# A nanobody against a Stage 0 sporulation protein A homolog

The target is a Stage 0 sporulation protein A homolog from Eubacteriales: MRNIIIISKNDELKRQLTSILTCTGYPHIYSSYDCMKTLSLVYRLNPKLIIIDMELPSIIFNDLLKLFSQPMKKIMLFIAPHSDVDANILILIKKGYSHFVIHPITEQLLINQVKEIMDQDNS

The starting binder is a 115-residue nanobody: QVQLVESGGGLVQAGGSLRLSCAASGFTSRILVMAWYRQAPGKEREWVAAIAVSNGETKYADSVKGRFTISRDNAKNTVYLQMNSLKPEDTAVYYCYVQAQSPYWGQGTQVTVSA

The predicted pose of the binder on its target:
Amino acid sequence: MRNIIIISKNDELKRQLTSILTCTGYPHIYSSYDCMKTLSLVYRLNPKLIIIDMELPSIIFNDLLKLFSQPMKKIMLFIAPHSDVDANILILIKKGYSHFVIHPITEQLLINQVKEIMDQDNS
Amino acid sequence: QVQLVESGGGLVQAGGSLRLSCAASGFTSRILVMAWYRQAPGKEREWVAAIAVSNGETKYADSVKGRFTISRDNAKNTVYLQMNSLKPEDTAVYYCYVQAQSPYWGQGTQVTVSA
């Protein structure tokens, strides 16, 4: 089984993501929203997927991004708001991120990205 | 059904130019960002250039800035990459990327730059 970390302060989003992931064969889910807990989870769990909420307060979001090395950027999936997001996506693409799902989230949208990341060969 | 069709790749000598095109069709949600990535043999896929659909803002990887220009045809959902002053290290498969509600990738087009 592969460990997944969800980084969000939004309880409704966390419940939605957990429900979809559990029901589709990914039951090992952990959550965080601060840098110290996130760093601890990454070290202990060696996660295969990190889902991050782009609606985190900007100070927290930017501090979290500083934790991620280049290899870890490939396992990051961003959950983005449905408006005013393309400039932020452009900035993140330049930083080396390439996996984004825009609200409203459906099972199909989420699981397609999860499978792509989980099946990725980093060679 | 979503389709991304790249074209314009080929063999060119160093110092030459190529123009890549990617035609996007079948999208039911709004396209937010269009971009180009590339992957050389034995290397990881890397970002090259991106354009935001809402305002036309562009960004470039440092390795191509000043040589490559990304542009978009507003009417056709087509993104272009004008590649000038090509170098052997630009040799790669170039992938079209479209961010709508989720990301989509093209099949890739080969660019080969000989010395």

The site spans a target helix bearing D86, I89, L90, I93 and K94, a strand around F100 and I102, and a second helix bearing L109 and Q113. Numbering is sequential along each chain, with no antibody scheme applied. Every structure and effect described here is computed, and none is measured. Each variant is built on, and compared with, the best design so far.

## L to Y at position 32

Binder L32, in CDR1, rests against target I102. What does a tyrosine do here?

Result: Computed binding goes up, and the substitution is kept. Y32 still meets I102, adds packing against target V85 and D86, and hydrogen-bonds to target H82. Binder R30 also gains a salt bridge to D86. This wider network probably explains the gain.

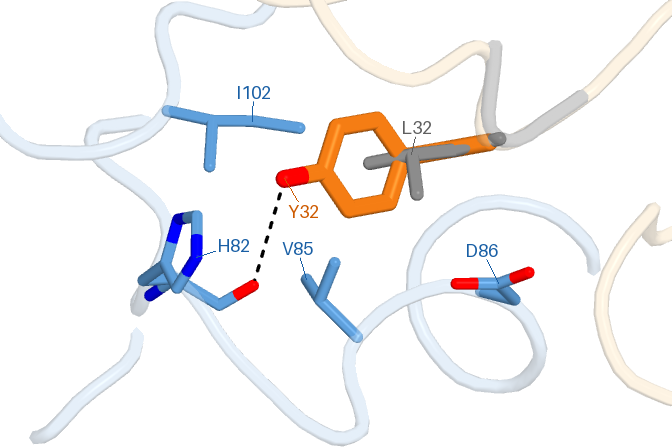
L to Y at position 32 beside target H82, V85, D86 and I102, with the old side chain gray, the new one orange and target residues blue. These views use one predicted model apiece and draw its polar contacts as dashes; only those that persist from model to model count as bonds in the text.

## A to V at position 52, S to G at 54, K to R at 59

In CDR2, A52 touches target L90, S54 hydrogen-bonds to target D86, and K59 lies against target L90, I91 and K94. How does the loop take these substitutions?

Result: The predicted loss is large. V52 adds contact with D86, but G54 loses the hydrogen bonds and R59 keeps only L90. Binder Y60 also loses its backbone bond to K94. The hold on the helix apparently loosens, though no single substitution can be blamed.

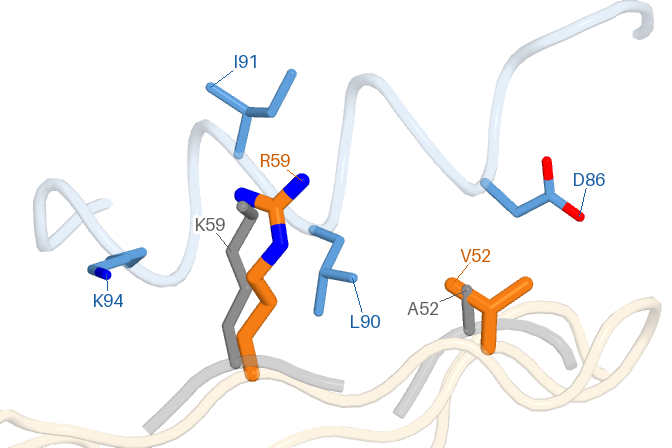
K to R at position 59 and A to V at 52, with target D86, L90, I91 and K94.

## A to S at position 100

Binder A100, in CDR3, only grazes target I102. Does a hydroxyl matter?

Result: The substitution is predicted to be harmless but no improvement, and is not kept. Serine is just as peripheral, with no evident partner for its hydroxyl.

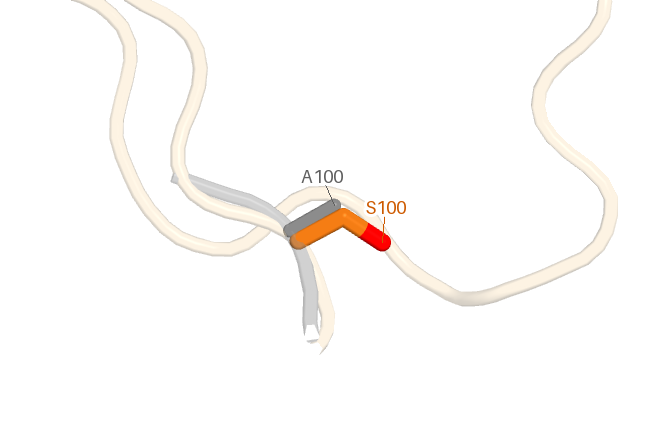
A to S at position 100, with no target residue near enough to draw.

## V to S at position 33, K to D at 59, Q to L at 99

Binder V33 touches target I89 and L90, and K59 contacts target L90, I91 and K94. Binder Q99 meets target I89 and F100, bonding to the latter's backbone. What is the net effect?

Result: Computed binding hardly moves, and the variant is set aside. D59 forms a salt bridge with K94 and L99 reaches target I102, while positions 33 and 59 give up hydrophobic packing. Gains and losses may cancel.

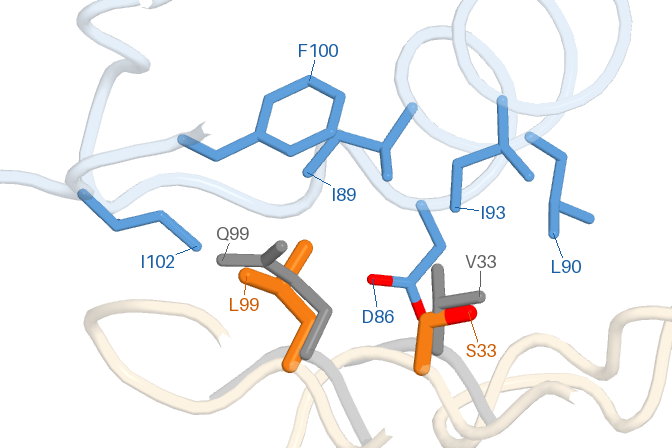
Q to L at position 99 and V to S at 33, with target I89, L90, I93, F100 and I102.

## R to S at position 30

Binder R30 forms a salt bridge with target D86. What happens with a short, neutral side chain?

Result: Computed binding goes down, so arginine stays. S30 has no lasting contact with the target, and the missing charge pair is the likely cost.

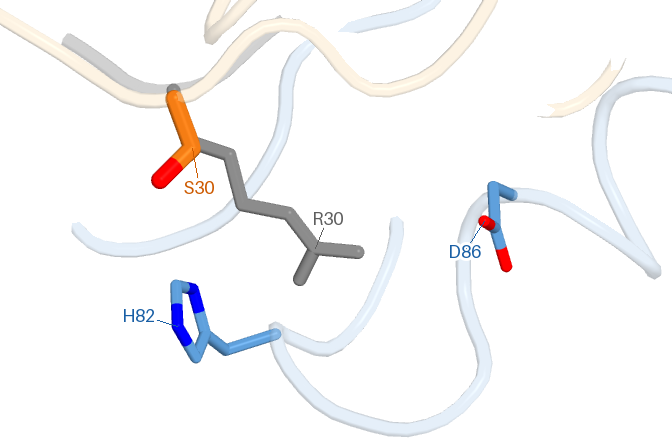
R to S at position 30, with target H82 and D86.

## Y to D at position 32

Binder Y32 bonds to target H82 and lies against V85, D86 and I102. How does aspartate compare?

Result: The calculation disfavors it. D32 loses the packing and puts a negative charge beside target D86, whose salt bridge with binder R30 disappears. Repulsion probably adds to the cost of the lost contacts.

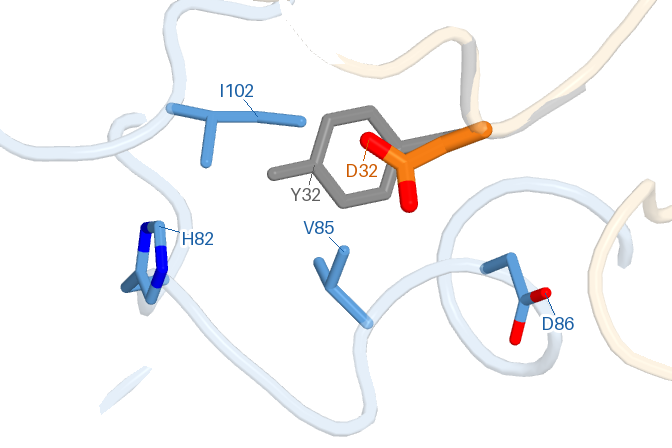
Y to D at position 32, with target H82, V85, D86 and I102.

## P to N at position 103

Binder P103, in CDR3, leans on target Q113. What does an amide do in its place?

Result: It is predicted to impair binding, even though binder N103 and S102 both gain hydrogen bonds to Q113. The contacts do not explain this; proline may help hold the loop's shape.

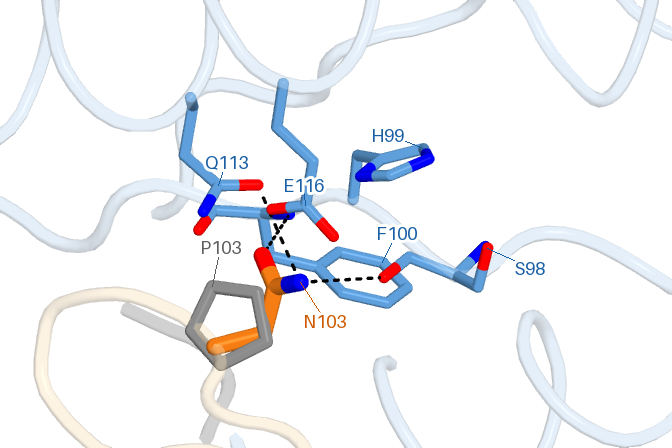
P to N at position 103, with target F100, Q113 and E116.

## Y to I at position 32, Q to F at 101, P to A at 103

Binder Y32 contacts the patch around target H82, and P103 touches target Q113. Binder Q101 bonds to the backbone of target I102 and P104 and meets L109. How do hydrophobic replacements fare?

Result: Computed binding falls sharply. The variant cannot be placed reliably on the target, so neither its contacts nor the responsible substitution can be identified.

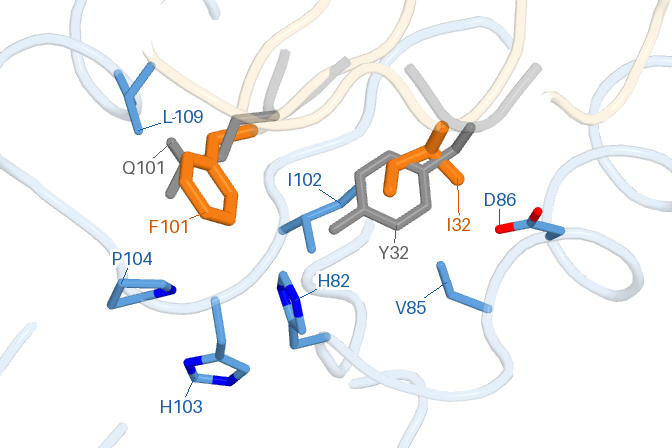
Q to F at position 101 and Y to I at 32, with target H82, D86, I102, P104 and L109.

## S to I at position 102

Binder S102 only brushes target F100, L109 and Q113. What does a larger, nonpolar side chain change?

Result: This is a predicted gain, and it is carried forward. The isoleucine settles against target V101, L109, N112 and Q113, probably filling a partly hydrophobic space that serine leaves open.

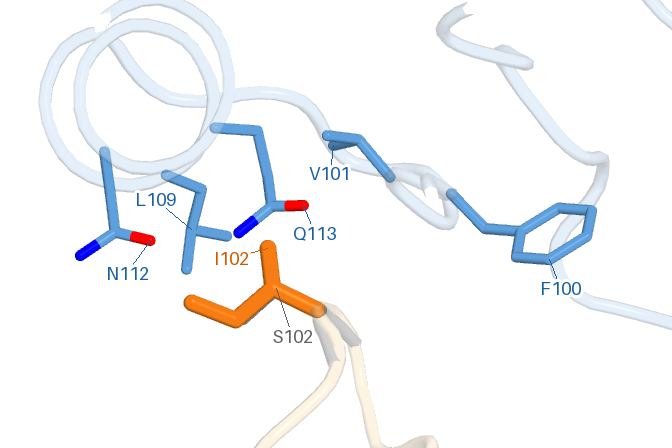
S to I at position 102, with target V101, L109, N112 and Q113.

## G to D at position 56, Q to L at 99, Q to R at 101

Binder G56 has no consistent target contact. Binder Q99 meets target I89 and F100, while Q101 bonds to the backbone of target I102 and P104 and touches L109. What follows from changing them together?

Result: The calculation favors the variant, and all three substitutions join the best design so far. L99 trades its bond to F100 for packing against target I102. R101 preserves the backbone bonds and adds packing against P104, while D56 stays out of contact. Fuller coverage of the strand may help, but the credit cannot be divided.

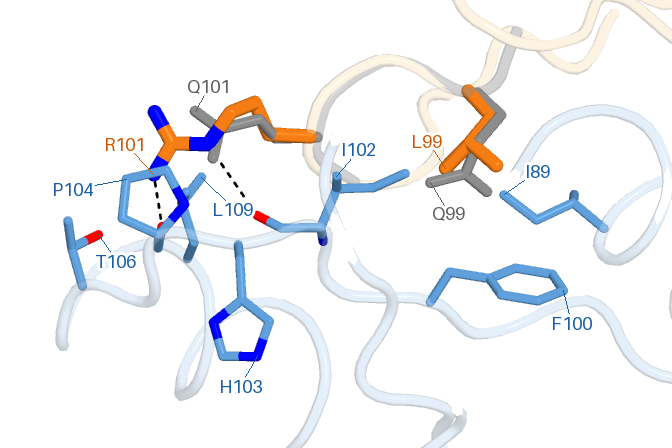
Q to R at position 101 and Q to L at 99, with target I89, F100, I102, P104 and L109.

## I to P at position 51

Binder I51, in CDR2, makes only glancing contact with target L90. Does proline make a difference?

Result: It is predicted to be harmful. P51 is equally marginal, but binder S54 loses its hydrogen bonds to target D86 and V33 leaves target I89. New contacts from binder V53 and T58 suggest that proline reshapes the loop.

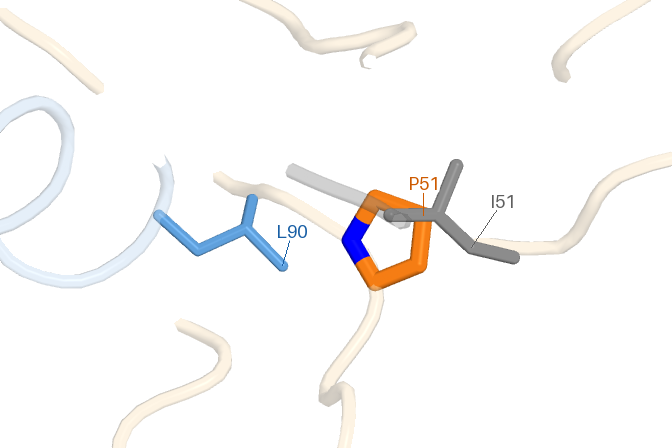
I to P at position 51, with target L90.

## R to S at position 30, R to Y at 101, I to M at 102

Binder R30 now just skims target H82. Binder R101 bonds to the backbone of target I102 and P104, and binder I102 contacts target V101, L109, N112 and Q113. Which way does this variant go?

Result: Computed binding drops. S30 is out of contact, Y101 packs more widely but retains only its backbone-to-backbone bond, and M102 loses V101 and Q113. Any of these could contribute.

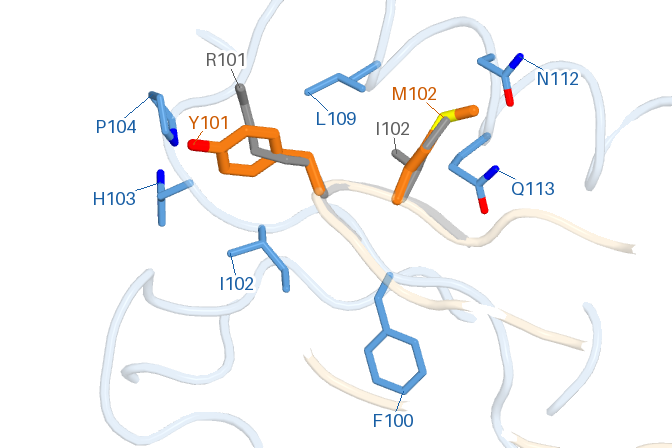
R to Y at position 101 and I to M at 102, with target I102, P104, L109, N112 and Q113.

## S to G at position 54, Y to W at 97, L to T at 99

Binder S54 bonds to target D86. Binder Y97 touches target I93 and S98 and bonds to the S98 backbone, while L99 covers target I89, F100 and I102. What do the replacements bring?

Result: The calculation strongly disfavors them. G54 keeps only a backbone bond, W97 reaches F100 but loses the bond to S98, and T99 retains only I89. Binder K59 also leaves target I91 and K94. These losses may compound one another.

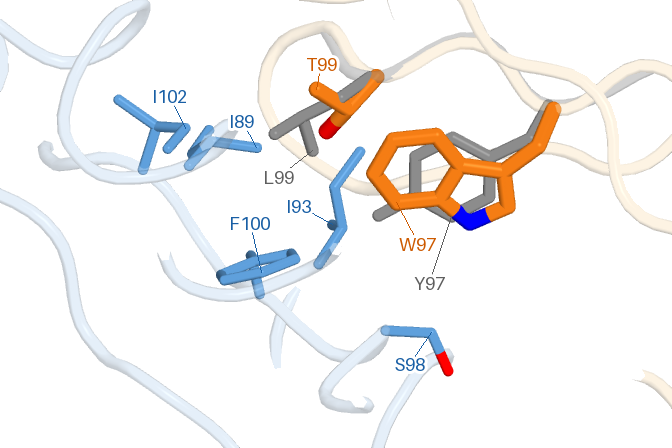
Y to W at position 97 and L to T at 99, with target I89, I93, S98, F100 and I102.

## R to M at position 101

Binder R101 lies along target P104 and L109 and bonds to the backbone of I102 and P104. What does removing its charge do?

Result: Computed binding is essentially unchanged, and arginine is retained. M101 keeps the backbone pairing and packs against target I102, P104 and L109. The charge and side-chain hydrogen bonds appear dispensable.

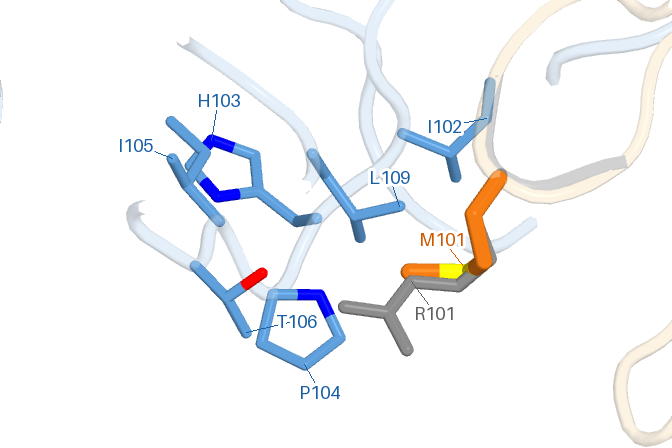
R to M at position 101, with target I102, P104 and L109.

## P to T at position 103

Binder P103 still rests on target Q113. How does threonine behave here?

Result: The outcome is a predicted loss, despite new hydrogen bonds to Q113 and the backbone of target S98 and F100. As with asparagine, extra bonds do not pay, which again suggests a structural role for proline.

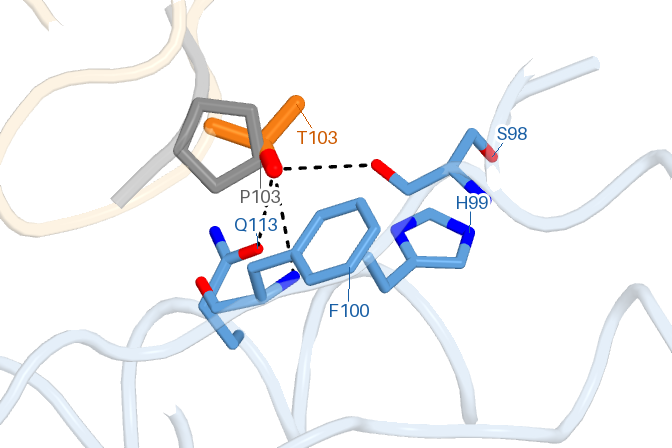
P to T at position 103, with target S98, F100 and Q113.

## A to G at position 50

Binder A50 sits at the edge of contact with target L90 and I93. Does its methyl group count?

Result: The calculation is indifferent, and alanine stays. G50 still grazes L90. Binder V33 and A52 gain contact with target D86, perhaps offsetting contacts lost by binder E57 and Y60.

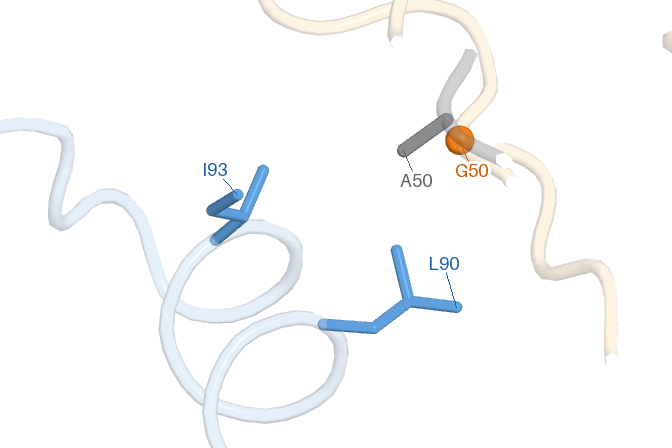
A to G at position 50, with target L90 and I93.

## Y to S at position 32, S to L at 54, A to G at 100

Binder Y32 contacts target H82, V85 and I102, S54 bonds to target D86, and A100 scarcely reaches target I102. What is the combined effect?

Result: There is no clear predicted change, and the variant is not adopted. S32 exchanges its packing for a hydrogen bond to D86, L54 keeps the backbone bond to D86, and G100 stays peripheral. The new bond may partly compensate for those lost.

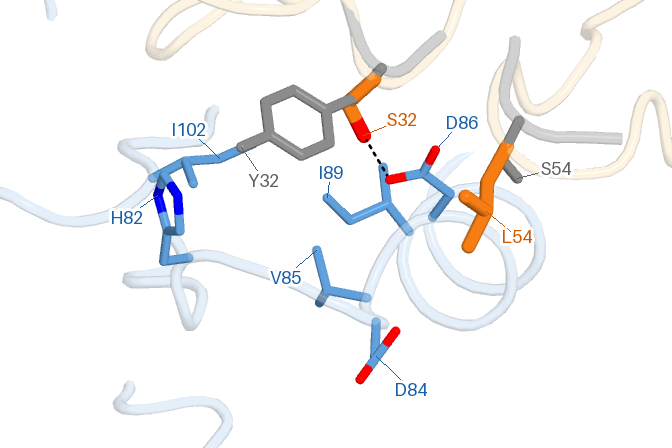
Y to S at position 32 and S to L at 54, with target H82, V85, D86 and I102.

## Y to V at position 32

Binder Y32 bonds to the backbone of target H82 and packs against H82, V85 and I102. How does valine compare?

Result: The substitution is predicted to be harmless, without a gain, so tyrosine stays. V32 touches target D86 and I102. In this background the ring seems unnecessary, and the contacts do not settle why tyrosine beats leucine earlier yet only matches valine here.

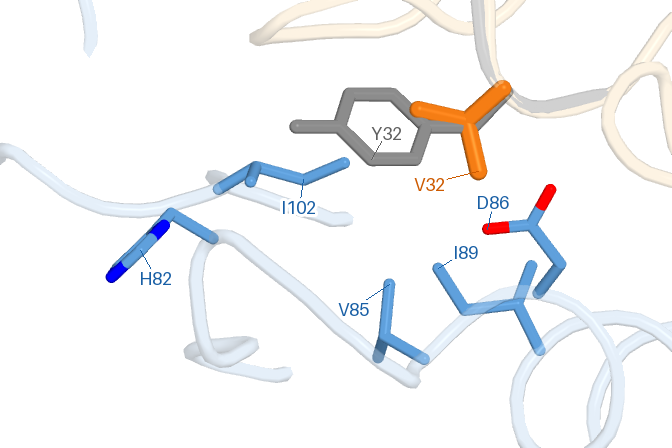
Y to V at position 32, with target H82, V85, D86 and I102.

## The final design and what the target wants

The best design overall carries L to Y at position 32, G to D at 56, Q to L at 99, Q to R at 101 and S to I at 102. Its interface is confidently modelled, and its predicted binding is far better than at the start.

The final sequence is: QVQLVESGGGLVQAGGSLRLSCAASGFTSRIYVMAWYRQAPGKEREWVAAIAVSNDETKYADSVKGRFTISRDNAKNTVYLQMNSLKPEDTAVYYCYVLARIPYWGQGTQVTVSA

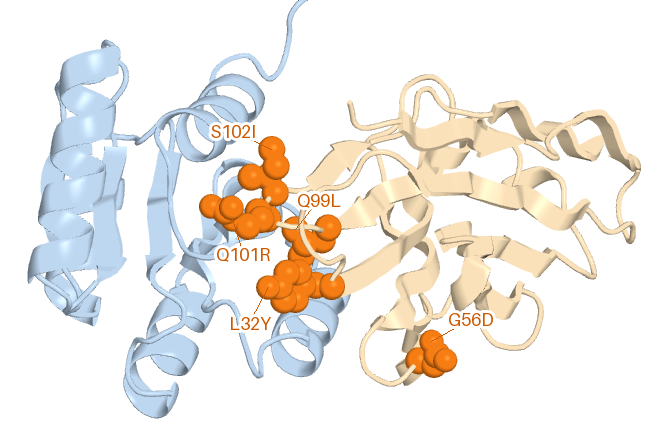
The final complex, with the target pale blue, the binder pale orange and side chains that differ from the start as orange spheres.

The predictions favor a binder that covers the target's hydrophobic helix face and pairs with its strand. Binder V33, W47, A52, K59 and Y97 cover target I89, L90, I91 and I93, while binder S54 bonds to target D86 and E44 pairs with target K74.

In CDR3, the calculation favors isoleucine at 102 against target V101 and L109, and proline at 103. Leucine suits the nonpolar surroundings of 99, though it is never tested alone. Position 101 supplies backbone pairing and accepts long arginine or methionine side chains. In CDR1, tyrosine or valine serves at 32, and arginine at 30 is favored while it reaches target D86. Positions 50 and 100 tolerate the small residues tried.

The predictions argue against a negative charge at 32, proline at 51, and trading P103 for extra hydrogen bonds. Glycine at 54 also deserves caution, since both variants containing it show large predicted losses, although neither isolates it.